# Fitting a nanobody to a Bacillota N-acetyltransferase

This site on a Bacillota N-acetyltransferase mixes aromatic side chains and exposed backbone with acidic loops. The chemical problem is to cover the oily parts without cutting polar groups off from water and leaving them unpaired. The structures here are computed, and every effect on binding is a prediction, not a measurement.

Target: MNLKIKETDQNDLENIINLWANGKVMKFVGFPNGLYYTDKEIKNWYLRIKDNRPYTNHYSLFIDESYCGEAFYSINNAYKTAAMDIKILPMYHGRGIAYNSLIFAINKAFENGANKCWVDPNPSNKRAVNLYERIGFKKKNLPIWVKEYPDQVYYEIDKKDWNYLNERNNN

Starting nanobody: QVQLVESGGGLVQAGGSLRLSCAASGFTVEFFRMYWYRQAPGKEREWVAAISKYSGSTEYADSVKGRFTISRDNAKNTVYLQMNSLKPEDTAVYYCYVFYILEYWGQGTQVTVSA

A model of the two together, with the target as the first chain:
């Protein structure tokens, strides 16, 4: 498997439009028919990402030169926490792409000042929940920097635990 | 495509009631924190009420607390604002709002409260 993880640039924007328009990708975030962006809208989004690097960053994922998805982090510098996201085209599921790409993004978030990485997956998204648990995220009580909702789940991994796991896994 | 369409505004006397509706399409409202904002002529847009994703916990601006109620009907994909004991200072265009990557605003519905 030849996984390439690159910082998203202007040449990747059409791929992202098509990824987000895919309802199977987007259903667990509330867009069962996909989210449709114009060229102007995606370019404006890209400029916000670029202007906020390295505290926010977005990566385009390729397997054997084919676009397969994205990985993302955004650091809240007041709390030193990184919100994480990963989206993989369904035809590329089950190949370890999400696992390796999320590991890469977690490393980048910790390198750029985060002390914790967190996700709040839709609990019905069993694939995502299983991935996060396998990486080492732990379910925790909802912290103050995530809006308090009684039925929302919250998973995190701190830098100390990450460094321990990373040394053992030789990643 | 994400779309928010407000309705239910109108002219009402002080002390009266109105119910605003925000019909949403292109996304599932239950997955998002949904907001009502309002803008009086010559004023900045101000937050009025919010309803949380999933559980539906509600929050209100101090100026409307106890008089306004935000609610959600997930089967209709619609958010409501019940406005009771209306005052002339509640006169504004009322907007439904959601954020995911971009901000999405409805076109607004006018509420006018006469003395």
């Amino acid at each position: 498997m030849n996984l390439k993880i690159k910082e998203t640039d202007q040449n990747d924007l059409e791929n992202i439009i098509n990824l987000w328009a895919n309802g199977k990708v987007m259903k667990f975030v509330g867009f069962p028919n996909g989210l449709y962006y114009t060229d102007k809208e995606i370019k404006n989004w890209y400029l916000r990402i670029k202007d906020n690097r390295p505290y926010t960053n977005h990566y385009s994922l390729f397997i054997d030169e084919s676009y397969c998805g994205e990985a993302f982090y955004s650091i809240n510098n007041a709390y030193k926490t990184a919100a994480m996201d990963i989206k993989i085209l369904p035809m590329y599921h089950g190949r370890g792409i999400a696992y390796n790409s999320l590991i890469f993004a977690i490393n980048k978030a910790f390198e750029n000042g985060a002390n914790k990485c967190w996700v709040d997956p839709n609990p019905s998204n069993k694939r995502a929940v299983n991935l996060y648990e396998r990486i080492g995220f732990k379910k925790k009580n909802l912290p103050i920097w995530v809006k308090e909702y009684p039925d929302q789940v919250y998973y995190e991994i701190d830098k100390k635990d990450w460094n321990y796991l990373n040394e053992r896994n030789n990643n | 495509q994400v779309q928010l369409v407000e309705s239910g505004g109108g002219l009402v006397q002080a002390g009266g009631s109105l119910r605003l509706s925000c019909a949403a399409s292109g996304f599932t409202v239950e997955f998002f924190r949904m907001y009502w904002y309002r803008q009086a002529p010559g004023k900045e847009r101000e937050w009025v009420a919010a309803i949380s994703k999933y559980s539906g916990s509600t929050e209100y601006a101090d100026s409307v607390k106890g008089r306004f109620t935000i609610s959600r009907d997930n089967a209709k994909n619609t958010v409501y604002l019940q406005m009771n004991s209306l005052k002339p200072e509640d006169t504004a265009v009322y907007y439904c709002y959601v954020f995911y990557i971009l901000e999405y605003w409805g076109q607004g519905t006018q509420v006018t409260v006469s003395a």

Numbering is sequential along each chain, and residues belong to the nanobody unless marked as the target's. CDR1, CDR2 and CDR3 are its binding loops. Each mutant is made from the running best, initially the starting nanobody, and compared with it.

## Y35->F and Y100->G

Y35 in CDR1 has no consistent partner, while Y100 in CDR3 rests against target F31 and L35. What is the expected outcome of Y35->F with Y100->G?

Result: Predicted binding is greatly diminished. No reliable pose emerges, plausibly because glycine leaves a hydrophobic patch uncovered and loosens the loop. Neither substitution is kept.

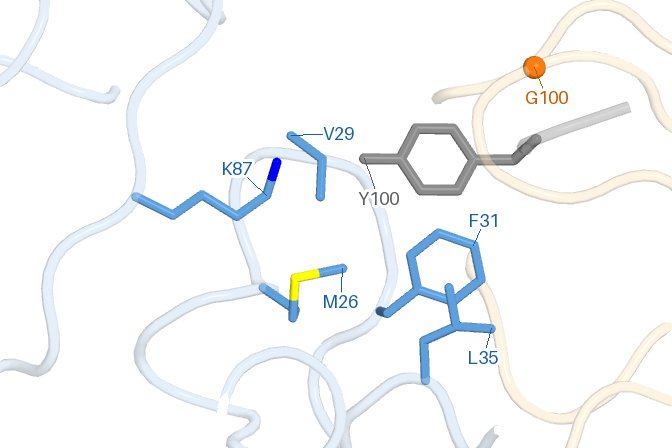
Y100->G overlaid on the earlier pose near target F31 and L35, with the old side chain gray, the new orange and target residues blue. Only one of the repeated predictions is pictured each time, with dashes for its possible hydrogen bonds; the text goes by what most predictions agree on, which may be fewer bonds.

## R33->W, K53->Q and Y104->F

K53 in CDR2 forms a salt bridge with target D120. R33 in CDR1 grazes target K147, and Y104 in CDR3 brushes target L35 and Y37. Does binding rise after these substitutions?

Result: No, it is predicted to fall sharply. The pose is uncertain. Neutral glutamine cannot keep the salt bridge, which may contribute. The starting design stays.

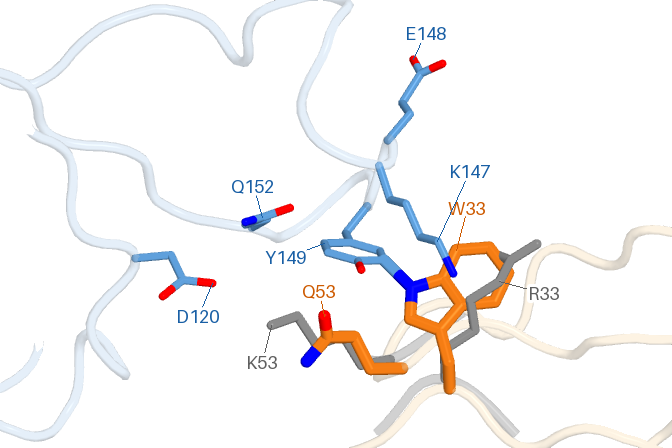
K53->Q and R33->W near target D120, K147 and Y149.

## T28->F and S55->W

T28 in CDR1 shares a backbone-to-backbone hydrogen bond with target G30, and S55 in CDR2 meets target P150. If I introduce both aromatics, does binding go down?

Result: Yes, predicted binding drops steeply. There is no dependable pose, perhaps because large rings crowd these close approaches. Both are discarded.

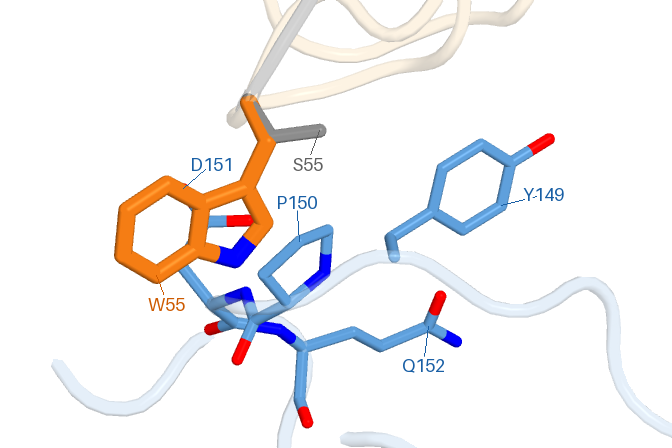
S55->W overlaid on the earlier pose near target P150 and D151.

## Y54->W and Y100->M

Y54 in CDR2 hydrogen-bonds to target N122, and Y100 covers target F31 and L35. With both replaced, how well does the nanobody bind?

Result: Far less well, by prediction. Its placement is unresolved, though flexible methionine may be a poor stand-in for a flat ring. The starting design remains.

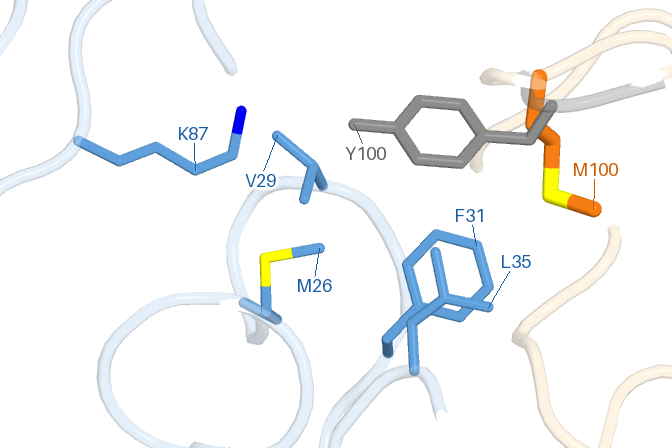
Y100->M near target M26, F31 and L35.

## Y54->L and L102->I

Y54 bonds to target N122. L102 in CDR3 lies against target Y37 and E41, its backbone hydrogen-bonding to the former. What should we expect from Y54->L with L102->I?

Result: Improved predicted binding, making this the running best. L54 only grazes target D151, and I102 skims target Y37, E41 and R48, while R33 gains a hydrogen bond to the backbone of target E148. The lighter local contacts do not explain the gain; the interface may settle differently.

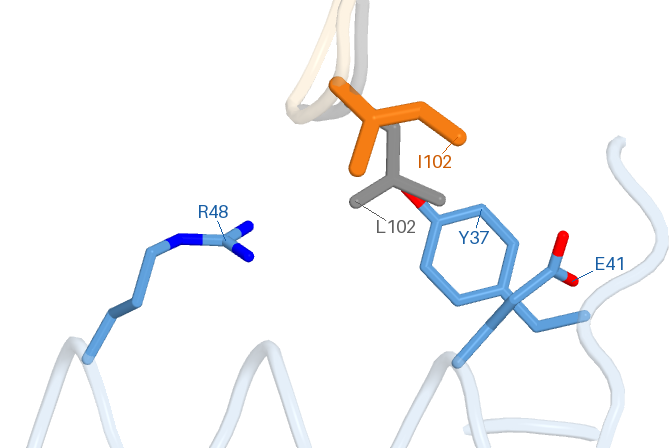
L102->I near target Y37, E41 and R48.

## F32->V and I101->M

F32 in CDR1 covers target V29, G30 and F31. I101 in CDR3 nestles among target W20, Y37 and W45. Does binding rise with valine and methionine in their places?

Result: No, computed binding falls a long way. No convincing pose forms. Valine may be too short, or methionine may fit the aromatic cluster poorly. Neither is retained.

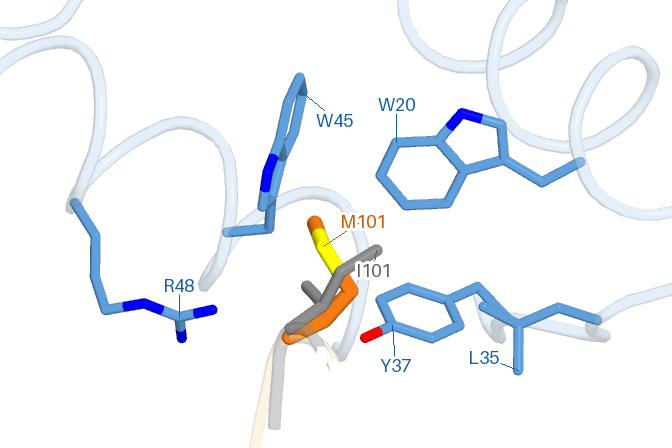
I101->M overlaid on the earlier pose among target W20, Y37 and W45.

## S52->K and E59->R

In CDR2, S52 lightly touches target D151, and E59 brushes target E148. If I introduce two positive charges here, does binding go down?

Result: Yes, it drops heavily in the prediction, and the pair is dropped. With no trustworthy pose, contacts offer no explanation. Nearby acids evidently do not guarantee that long basic side chains will help.

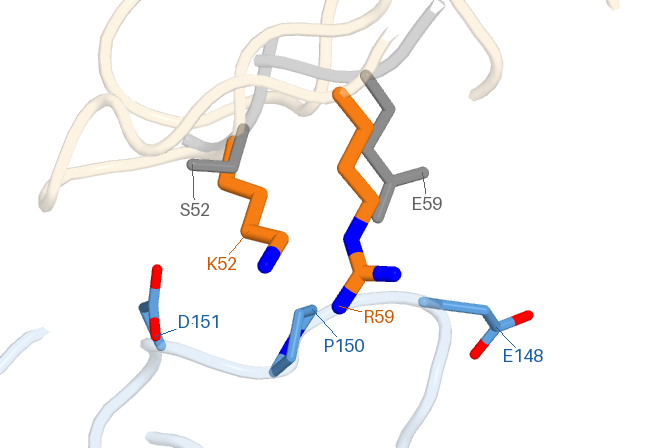
S52->K and E59->R near target E148 and D151.

## G56->R, Y100->R and I101->A

G56 in CDR2 skims target D151, Y100 covers target F31 and L35, and I101 occupies the aromatic cluster. After these substitutions, how well does the nanobody bind?

Result: Predicted binding is much weaker. The pose is unclear, but putting charge on an oily patch while shrinking its neighbor probably undermines CDR3 packing. The running best stands.

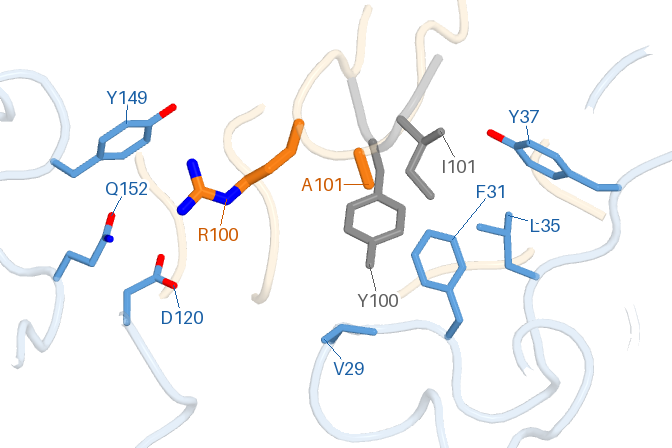
Y100->R and I101->A overlaid on the earlier pose near target F31, L35 and Y37.

## R33->L and G56->Y

R33 bonds to the backbone of target E148 and leans on target Y149; G56 grazes target D151. What outcome is expected from R33->L with G56->Y?

Result: Diminished predicted binding, so neither is kept. L33 rests against target E148 and Y149 without the hydrogen bond, and Y56 still hardly reaches target D151. This acidic edge may prefer arginine's polar tip, although either substitution could be responsible.

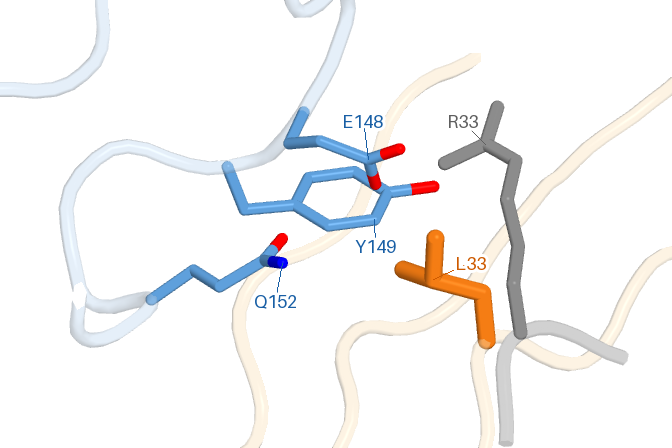
R33->L near target E148, Y149 and Q152.

## R33->I and K53->D

R33 engages target E148 and Y149, while K53 pairs with target D120 and touches target Q152. Does binding rise when both are replaced?

Result: No, modelled binding falls sharply. No firm pose appears, and aspartate probably repels target D120, which lysine attracts. The running best is unchanged.

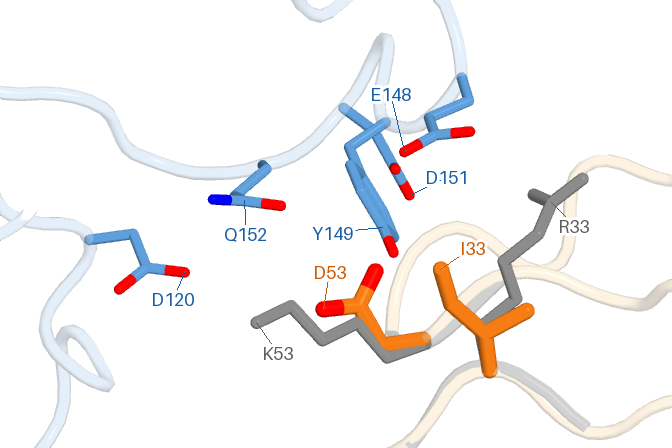
K53->D and R33->I overlaid on the earlier pose near target D120 and E148.

## Y35->F, Y100->S and I101->W

Y35 now brushes target Y149. Y100 lies on target F31 and L35, and I101 meets target W20, Y37 and W45. If I introduce these three substitutions, does binding go down?

Result: Yes, a large drop is predicted. The pose is unreliable; serine may cover too little while tryptophan overfills the cluster. None carries forward.

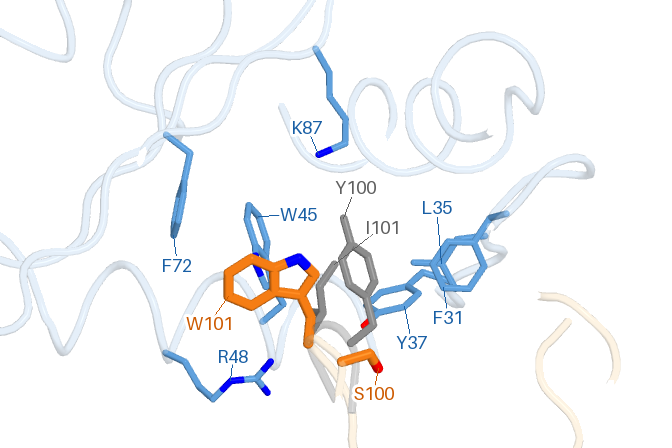
I101->W and Y100->S overlaid on the earlier pose near target F31, Y37 and W45.

## R33->Y, K53->D and S55->V

All three positions make polar links: R33 to target E148, K53 to target D120, and S55, through backbone and side chain, to target D151. How well does the mutant bind?

Result: Much less well, as computed, and it is set aside. No secure pose emerges, plausibly reflecting charge reversal and lost hydrogen bonds beside the acidic loops.

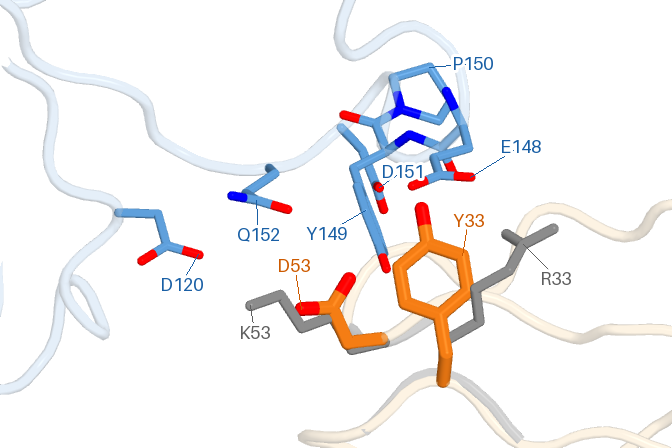
K53->D and R33->Y overlaid on the earlier pose near target D120, E148 and Y149.

## F31->W, Y100->M and I101->S

The nanobody's F31, in CDR1, lies along target F28, V29 and G30. Y100 covers target F31 and L35, beside I101 in the aromatic cluster. What is the expected outcome of changing all three?

Result: Greatly diminished predicted binding, so none is adopted. The placement is uncertain. Small, polar serine probably suits the cluster poorly, but its effect cannot be separated from the others.

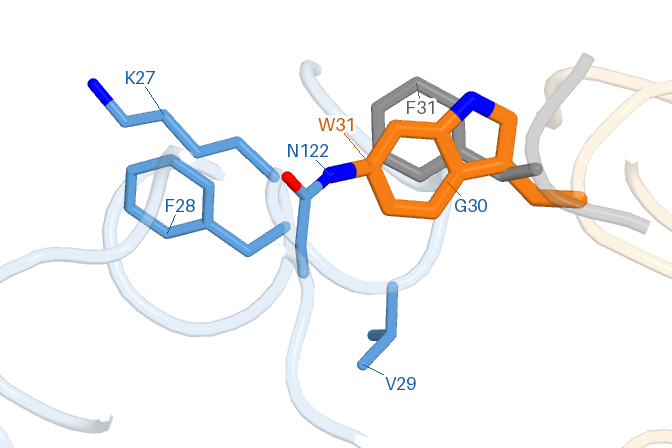
F31->W near target F28, V29 and G30.

## S52->G, I101->L and I102->F

S52 skims target D151, I101 contacts target W20, Y37 and W45, and I102 grazes target Y37, E41 and R48. Does binding rise after these substitutions?

Result: No, predicted binding falls far below the running best, which stays. G52 still skims target D151, and F102 presses against target Y37 and E41. L101 keeps target W20 and a backbone bond to target R48 but loses target Y37 and W45, suggesting that isoleucine's branching matters.

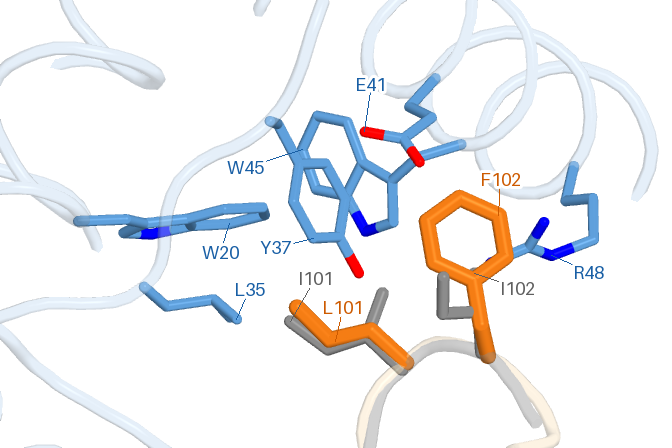
I101->L and I102->F near target W20, Y37, E41 and W45.

## F32->L, Y35->K and E59->T

F32 spans target V29, G30 and F31, while Y35 and E59 lightly touch target Y149 and E148, respectively. If I introduce this trio, does binding go down?

Result: No, predicted binding goes up, and this becomes the running best. L32 retains target F31, K35 brushes target E148 and Y149, and T59 settles against target E148. Elsewhere, K53 gains a bond to the backbone of target D120, L54 reaches target N122, and Y100 reaches target M26, though R33 loses its bond to target E148. Removing an acid and adding a base near that glutamate may help, but no substitution is tested alone.

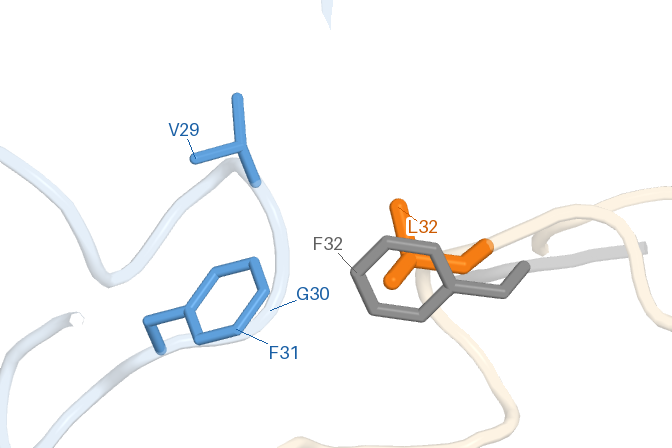
F32->L near target V29, G30 and F31.

## K35->Y, L54->R and I102->L

K35 brushes target E148 and Y149, L54 rests on target N122 and P123, and I102 meets target Y37. After two reversions and a new arginine, how well does the nanobody bind?

Result: Far less well, by prediction. Y35 grazes target E148, R54 keeps only target P123, and L102 contacts target Y37 and E41. S55 and S57 gain packing against target D151 and P150, while K53 loses its bond to the backbone of target D120, suggesting an unfavorable CDR2 shift. All three are discarded.

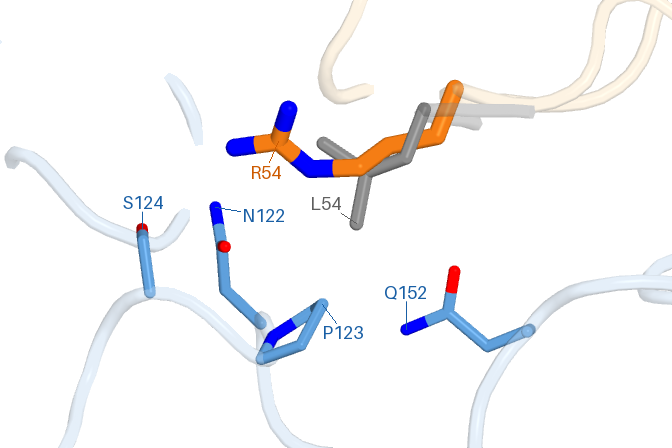
L54->R near target N122 and P123.

## What this target wants

The overall best carries F32->L, Y35->K, Y54->L, E59->T and L102->I. Its predicted binding is far better than the starting design's, with moderate confidence in the modelled interface.

Final nanobody: QVQLVESGGGLVQAGGSLRLSCAASGFTVEFLRMKWYRQAPGKEREWVAAISKLSGSTTYADSVKGRFTISRDNAKNTVYLQMNSLKPEDTAVYYCYVFYIIEYWGQGTQVTVSA

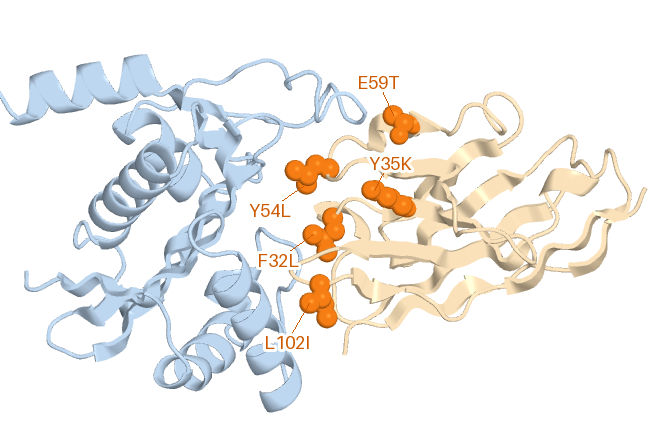
The final complex, with the target pale blue, the nanobody pale orange and substituted side chains as orange spheres.

The predictions favor a closely fitted hydrophobic CDR3. Branched I101 sits among target W20, Y37 and W45, while aromatic Y100 covers target M26, V29, F31 and L35 and hydrogen-bonds to target K87. In CDR1, hydrophobic F27, F31 and L32 line the loop around target G30, whose backbone pairs with that of small T28.

On the polar side, they favor positive K53 against target D120, R33 bonding to target Q152, neutral T59 beside target E148, and nonpolar L54 against target N122 and P123.

They disfavor mutants that remove the positive charge at 53 or 33, replace the ring at 100, reshape 101, or add bulk at 28, 52, 55 or 56. Because substitutions always come in groups, these preferences for individual positions remain inferences.